# Fitting an antibody to an HxlR family transcriptional regulator

How can a binder cover exposed hydrophobic side chains while satisfying the polar groups around them? This site on a cyanobacterial HxlR family transcriptional regulator sets phenylalanine, leucine and methionine among glutamines and charges of both signs. Burying the nonpolar groups is generally favorable, but a polar group stripped of water needs a new partner.

Target sequence: MPMPHAQNGTKISGTKLDSPVHLMLSYIGGKWAILILQELFQGSRRTNEFLSALPGISTKTLTARLRELESYGLVKRTVFPEVPPRVEYALTAKGQEVQPIMAALDQVGQHWLIHSPASRPTTLYGTRSR

Starting antibody Fv: VH: QVQLQESGPGLVAPSQSLSITCTVSGFSLTSYNVNWVRQPPGKGLEWLGMIRKDGPTYYNSALKSRLSISKDNSKSQVFLKMNSLHTDDTARYYCARADYQALKYWGQGTTVTVSS VL: DIVLTQSPASLSASVGETVTITCRASGNIDNFLAWYQQKQGKSPQLLVYYAKRLEDGVPSRFSGSGSGTQYSLKINSLQPDDFGSYYCQHIDNVKTFGGGTKLEIK

Modelled complex:
């Protein structure tokens, strides 16, 4: 039996009005969001540290994605009063809740590095397909 | 199977330099950060520093002037160097791999004694 | 660097008791905290990270809690295997340890 809005986004009787997967994709489904979060699960980061760790991302794109993640409450931006000022990004407590998704991606990715599907996606910016 | 193993000199004289090698297996150093931790006899754990999978290093600020961490990805080795040793640097030295910033996999540690 | 103050420094308890160990940070660490157990002569073992997330294989009688600057590790129904030392750690780029708590059998 369907309900219009099941408890905290739970699907209604075999079909839910809110899809938890769709909800998560609306927060972290963009091209760079997962990779930015992956970096932050290793520690706080400055802009140049992201640019170094994520080849192919522009400063403009990175800044836009960080602003989005901050607006979602997943990432916190802190300015330290140094000369010049130091800006760092870190996960919030809410952002830390994404950890099981990151672990699942890593687990399947590790397995597929050994037992790849029949073909691999092609990239345009120099990442080798393997 | 993830493994880390430390190898060091055992005994070192004061004012000399310490070099310890962490040899890893079951994972790539280009995929995980590796940390160094020490423990003096009968005392607590002290974090020394970390080398990131992509190369940058972080150090305990109190020891930073004497520490250097480097690695050779192709040899699966991480190196700790500490200069200007004191007897207070006598400790068991560990390397450890971080997963989600926490130190999940530890070596057995190697004891370094700084004594004349 | 963040300073972590653990208390108590040592604690005696009996099998079956419940104990709580605390860790206070010198500034807000936003749940970037891990707990470790170290048995005599062994390497440390991860128990909890992100303040409350249990590492795989750790018994549910261990639990982490807290936020901001105040954190706790609770061990329900102590088992003989639980005696040893416990450390909290700030888990950012710089990963400062607390001073430790030695848990001894009464």

Every structure and effect on binding here is a computational judgment, not a measurement. Binder residues carry the label VH or VL, and unlabelled residues belong to the target. Numbering is sequential along each chain and follows no antibody scheme. Each variant is made from, and compared with, the best design so far, called the reference.

## Variant 1

With VH p.Tyr100His and VL p.Tyr50Arg, would the binder hold the target more firmly?

No, far less firmly, the prediction says. In the reference, VH Tyr100 in CDR-H3 lies against Phe41, Gln99, Met102 and Ala103, while VL Tyr50 in CDR-L2 covers Phe41, Gln96 and Gln99. The variant cannot be placed reliably. A smaller ring and a charge may both suit this partly hydrophobic patch poorly.

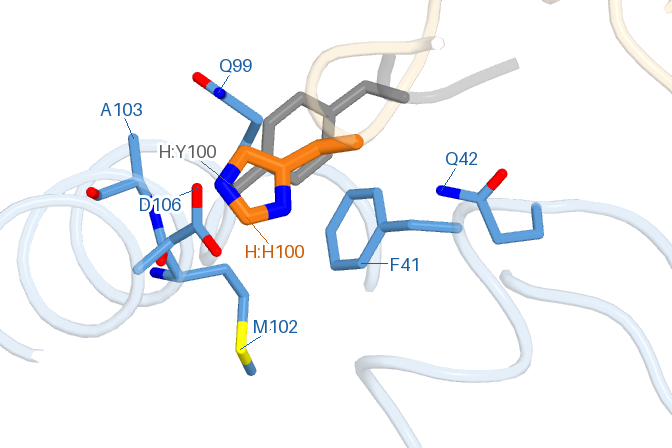
VH p.Tyr100His near Phe41, Gln99, Met102 and Ala103, with the old side chain gray, the new one orange and target residues blue. Only one of the repeated predictions is pictured each time, with dashes for its possible hydrogen bonds; the description keeps to bonds found in a majority of the models.

## Variant 2

Is binding gained or reduced with VH p.Tyr100Arg alone?

Predicted binding is greatly reduced. Besides packing, the tyrosine hydrogen-bonds to the backbone of Met102 and Ala103. With arginine, no convincing complex forms, probably because a flexible, charged chain cannot replace a broad ring against Phe41.

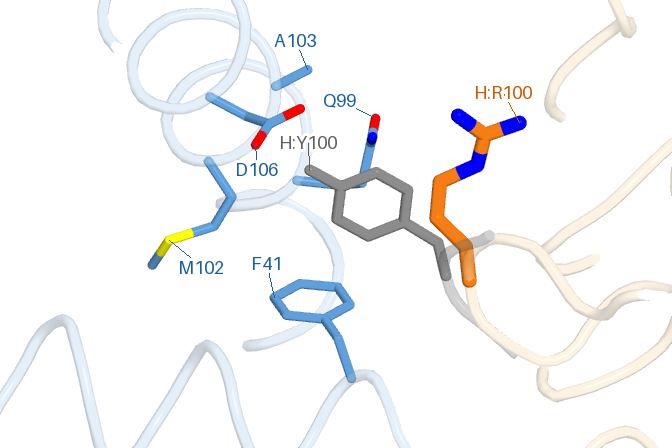
VH p.Tyr100Arg beside Phe41, Gln99, Met102, Ala103 and Asp106.

## Variant 3

How do VL p.Asp30Glu and VL p.Arg53His change affinity?

They probably lower it, by the calculation. In CDR-L1, VL Glu30 keeps the salt bridge to Lys76 and the hydrogen bond from its own backbone to Gln96. In CDR-L2, VL His53 loses the arginine's packing against Gln99 and Pro100, which makes it the likelier cause.

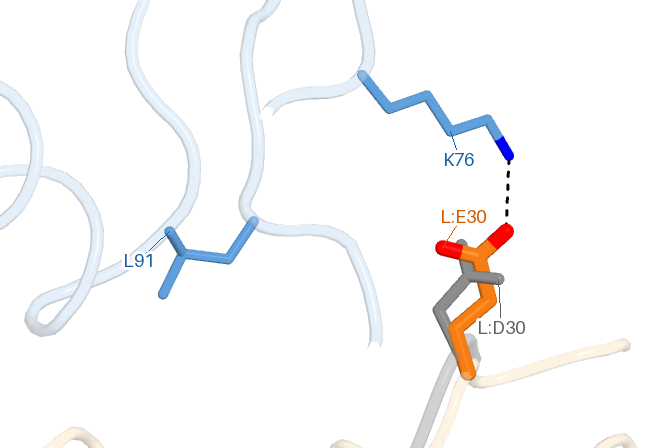
VL p.Asp30Glu with Lys76 and Leu91.

## Variant 4

Would VL p.Asp30Tyr hurt the binder's grip?

No, it is predicted to improve it. The tyrosine rests against Lys76 in place of the salt bridge, and its backbone still bonds to Gln96. A ring may suit lysine's hydrocarbon stem, although contacts also shift elsewhere, with VH Arg52 now touching Gln42. This variant becomes the reference.

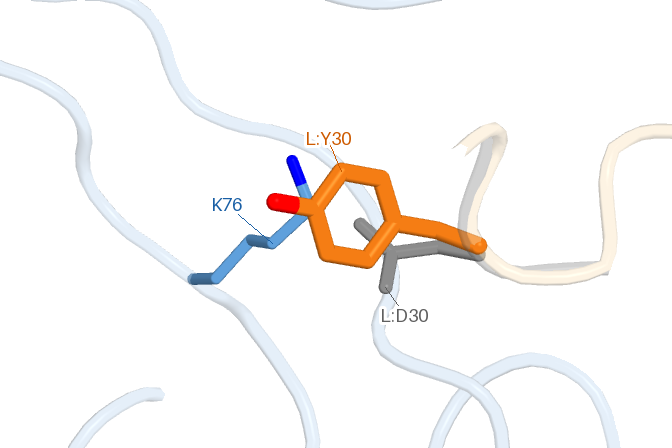
VL p.Asp30Tyr next to Lys76.

## Variant 5

What do VH p.Tyr100Trp and VL p.Phe32His do to binding?

They boost modelled binding. VH Trp100 covers the same residues as the tyrosine but lacks its hydrogen bond to the Ala103 backbone. VL His32 in CDR-L1 stays against Leu91 and trades contact with Ala90 for a hydrogen bond to Gln96. The broader ring, the new bond or both could be responsible. Both mutations carry forward.

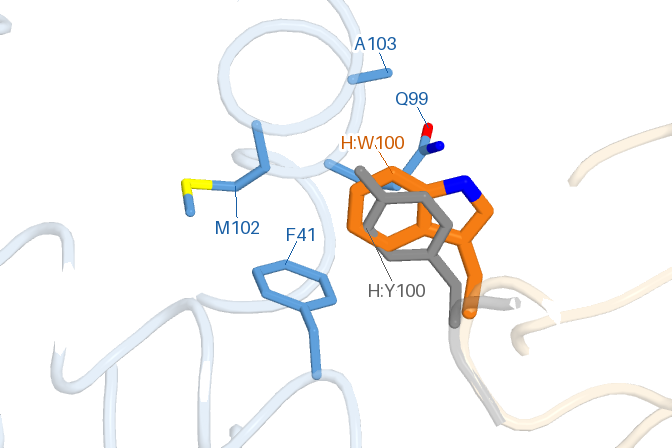
VH p.Tyr100Trp among Phe41, Gln99, Met102 and Ala103.

## Variant 6

Would the binder hold on more firmly with VH p.Trp100Gly and VH p.Gln101Arg?

No, its computed hold is far weaker. Both CDR-H3 residues touch Phe41 in the reference, and VH Gln101 also meets Gln42. Glycine removes the ring while arginine adds a charge next door. Either could explain why the variant finds no dependable position.

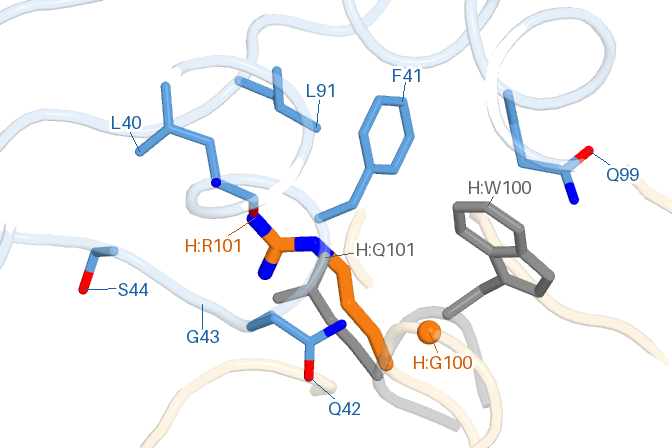
VH p.Trp100Gly and VH p.Gln101Arg laid onto the reference pose near Phe41, Gln42 and Gln99.

## Variant 7

Do VH p.Trp100Asp and VL p.Asp92Asn gain binding or reduce it?

They sharply reduce expected binding. The reference has tryptophan against Phe41 and Met102, and VL Asp92 in CDR-L3 bonding to the side chain and backbone of Ser44. The variant's placement is uncertain. A carboxylate on the hydrophobic patch is the likelier problem, though the asparagine is not tested alone.

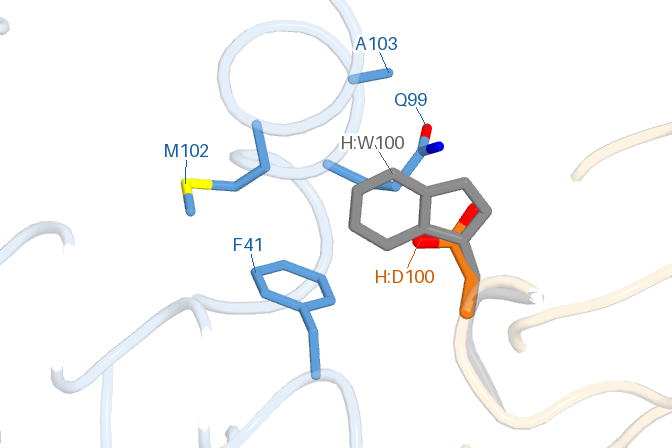
VH p.Trp100Asp laid onto the reference pose beside Phe41, Gln99, Met102 and Ala103.

## Variant 8

How does affinity respond to VL p.Arg53Pro and VL p.Asp92Lys?

It is predicted to fall steeply, and no trustworthy arrangement emerges. Proline cannot reproduce the arginine's hydrogen bond to Gln99 and may distort CDR-L2. Lysine reverses the charge facing Ser44, and its side chain cannot accept hydrogen bonds as aspartate's does. Either loss could matter.

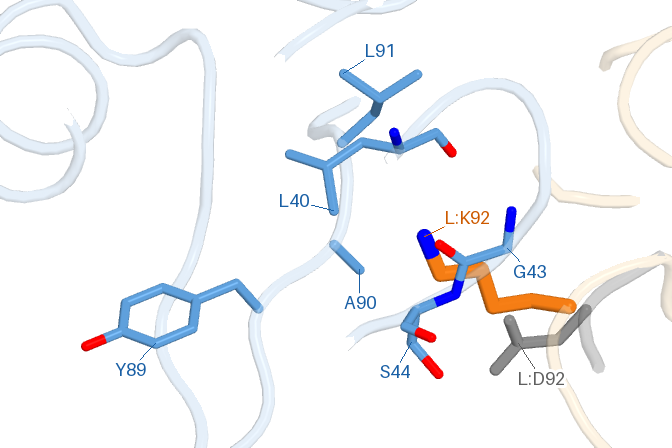
VL p.Asp92Lys laid onto the reference pose near Gly43, Ser44 and Leu91.

## Variant 9

Would VH p.Asn33Gln with VH p.Asp54Gly loosen the grip?

Yes, the modelled grip weakens greatly. VH Asn33 in CDR-H1 hydrogen-bonds to Gln42, which the longer glutamine only grazes. Glycine in CDR-H2 removes a negative charge near Glu39 and makes no lasting contact. That should ease repulsion, so the lost bond or a floppier loop may outweigh the relief.

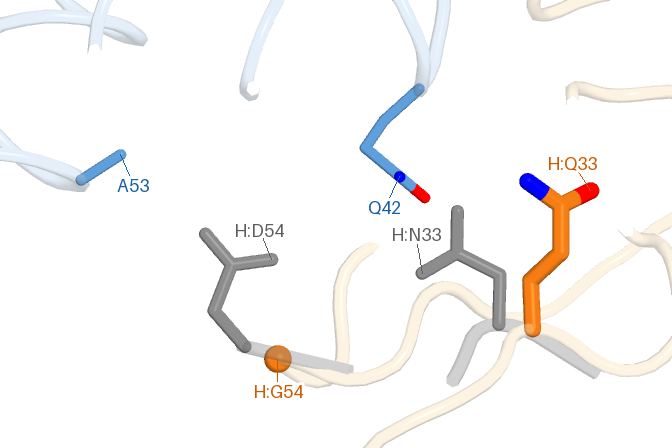
VH p.Asn33Gln and VH p.Asp54Gly with Gln42 and Ala53.

## Variant 10

Given VH p.Asn33Phe and VH p.Arg52Glu, would the target be held more firmly?

No, less firmly, as computed. VH Phe33 touches Gln42 without a hydrogen bond. In CDR-H2, the arginine pairs with Glu39 and leans on Arg45 despite their like charges, whereas VH Glu52 forms a salt bridge with Arg45. VH Tyr58 also loses its bond to Glu49. The new charge pair apparently does not repay these losses.

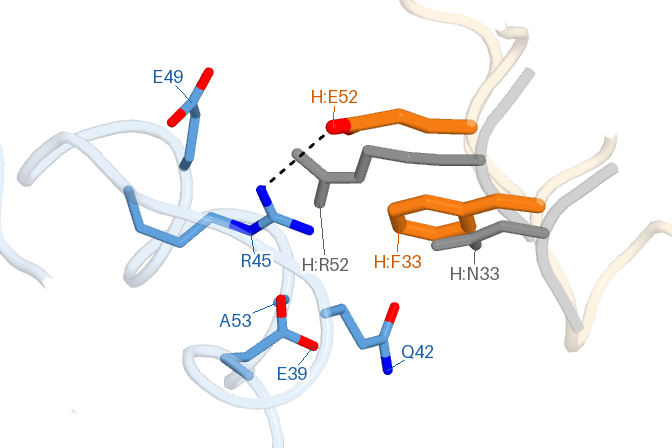
VH p.Arg52Glu and VH p.Asn33Phe among Glu39, Gln42, Arg45 and Glu49.

## Variant 11

Is binding gained or reduced with VH p.Trp100Ala and VL p.Tyr30Ile?

It is predicted to be reduced. Alanine only brushes Phe41 and Gln99 and no longer reaches Met102 or Ala103, while VL Arg53 lets go of Gln99. VL Ile30 keeps the tyrosine's contacts and adds Thr92, so the missing tryptophan is the more plausible cause.

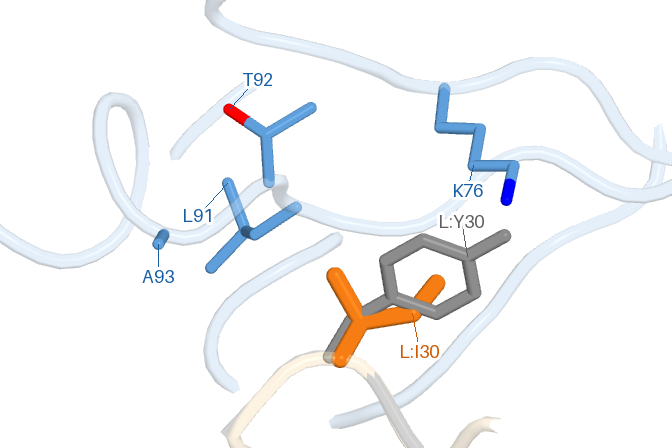
VL p.Tyr30Ile beside Lys76, Leu91, Thr92 and Ala93.

## Variant 12

How do VH p.Tyr32Lys and VH p.Asp54Gln affect affinity?

They lower computed affinity by a wide margin. VH Lys32 in CDR-H1 replaces a hydrogen bond to Gln110 with packing there and a salt bridge to Asp106. VH Gln54 removes the charge near Glu39 but finds no stable partner. The binder shifts, losing contacts with Arg45, Glu49 and Phe41. Which mutation drives the shift is unclear.

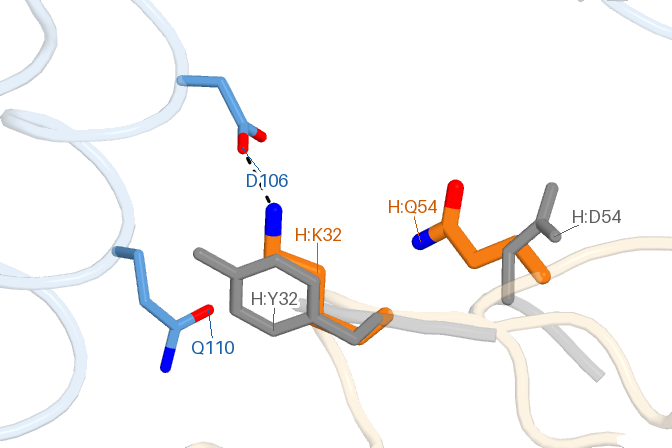
VH p.Tyr32Lys and VH p.Asp54Gln with Asp106 and Gln110, the old binder laid onto the new pose.

## Variant 13

Would VL p.His32Phe and VL p.Tyr50Ile hurt the binder's hold?

Yes, severely, in the prediction. The mutations remove a hydrogen bond to Gln96 and a ring lying against Phe41 and Gln96, and the complex cannot be modelled reliably. Earlier references dock with VL Phe32, so suspicion falls mainly on isoleucine, which lacks the tyrosine's flat face.

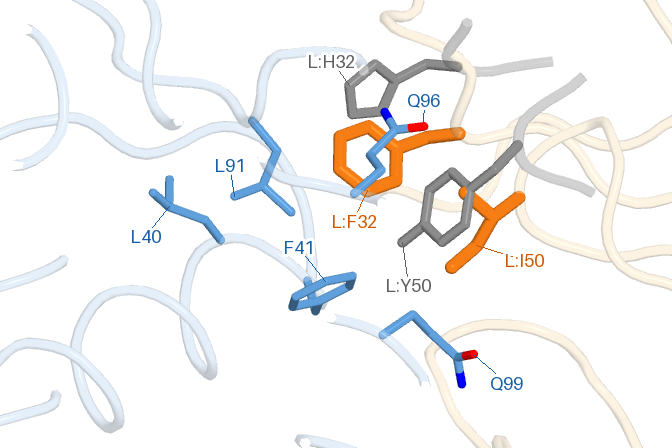
VL p.Tyr50Ile and VL p.His32Phe near Phe41, Leu91, Gln96 and Gln99.

## Variant 14

In brief, how do VH p.Tyr32Lys and VL p.Tyr30Asp change binding?

They boost predicted binding. VL Asp30 restores the salt bridge to Lys76, while VH Lys32 gives up the bond to Gln110 and has no consistent partner. The contacts do not explain the gain, especially as tyrosine outperforms aspartate in variant 4. The lysine or the changed background may be responsible. Both mutations enter the reference.

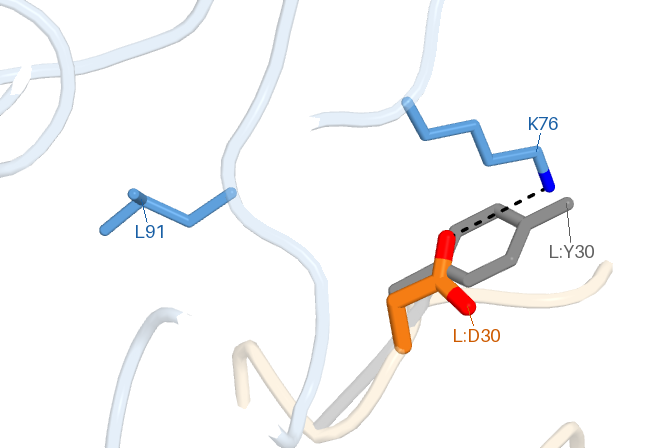
VL p.Tyr30Asp with Lys76 and Leu91.

## Variant 15

Would VH p.Trp100Tyr make the binder hold more firmly?

No, the expected hold is about as firm as before. Tyrosine covers the same patch and adds a hydrogen bond to the Ala103 backbone, perhaps offsetting its smaller surface. This hints that VL His32 contributes to the gain in variant 5. The reference keeps tryptophan.

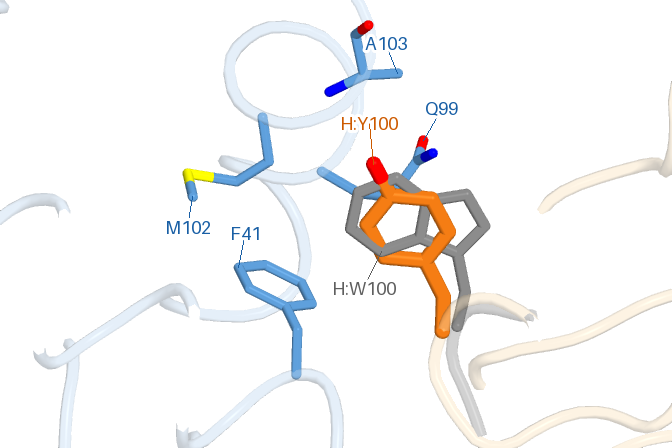
VH p.Trp100Tyr among Phe41, Gln99, Met102 and Ala103.

## Variant 16

Does binding rise or fall with VL p.Asp30Trp and VL p.Tyr50His?

Modelled binding falls. VL Trp30 lies against Lys76 but loses both the salt bridge and the backbone bond to Gln96, which now bonds to VL Asn31. VL His50 still touches Phe41 and Gln96, with a smaller, more polar ring. Either change may contribute.

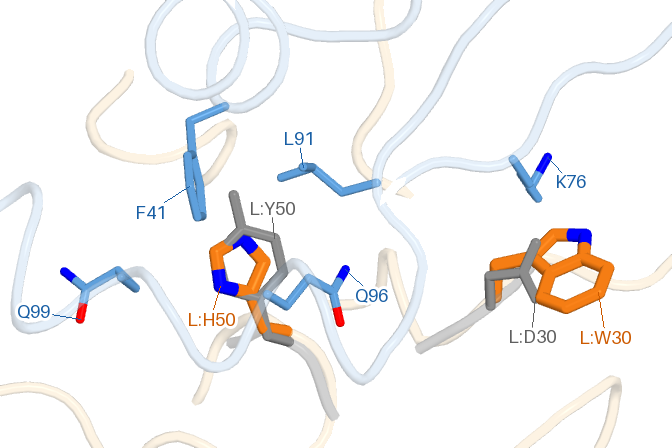
VL p.Asp30Trp and VL p.Tyr50His with Phe41, Lys76 and Gln96.

## Which design is best overall?

Variant 14 is, with a confidently modelled interface and far better predicted binding than the start. It carries VH p.Tyr32Lys, VH p.Tyr100Trp and VL p.Phe32His, with VL position 30 back at its original aspartate.

Final sequence: VH: QVQLQESGPGLVAPSQSLSITCTVSGFSLTSKNVNWVRQPPGKGLEWLGMIRKDGPTYYNSALKSRLSISKDNSKSQVFLKMNSLHTDDTARYYCARADWQALKYWGQGTTVTVSS VL: DIVLTQSPASLSASVGETVTITCRASGNIDNHLAWYQQKQGKSPQLLVYYAKRLEDGVPSRFSGSGSGTQYSLKINSLQPDDFGSYYCQHIDNVKTFGGGTKLEIK

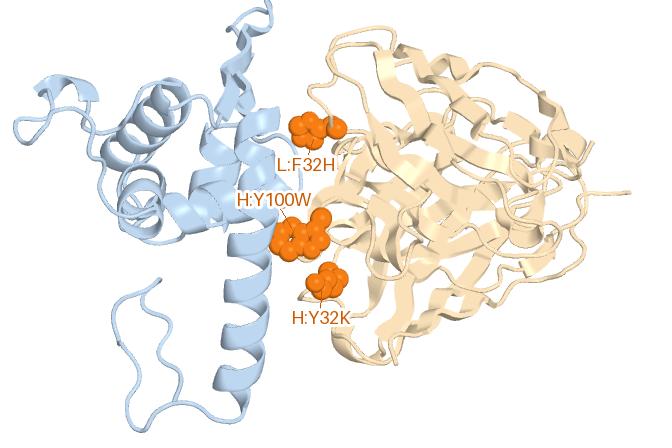
The final complex, with the target pale blue, the binder pale orange and side chains that differ from the start as orange spheres.

## What does this target want from a binder?

The predictions favor large aromatic rings around Phe41: tryptophan or tyrosine at VH 100 and, on less direct evidence, tyrosine at VL 50, with VH Gln101 packing alongside.

Around that center they favor well-placed polar groups: VL His32 at Leu91 and Gln96, VL Arg53 at Gln99 and Pro100, VL Asp92 and VL Asn93 at Ser44, and VH Arg52 at Arg45 and the nearby glutamates. VL 30 can meet Lys76 with either aspartate or tyrosine.

They disfavor small or charged side chains at VH 100. Replacing VH Asn33, VH Arg52, VH Asp54, VL Tyr50, VL Arg53 or VL Asp92 also looks risky, though each is changed only alongside another mutation. A new salt bridge is no assurance of better predicted binding when it comes at the cost of established packing and hydrogen bonds.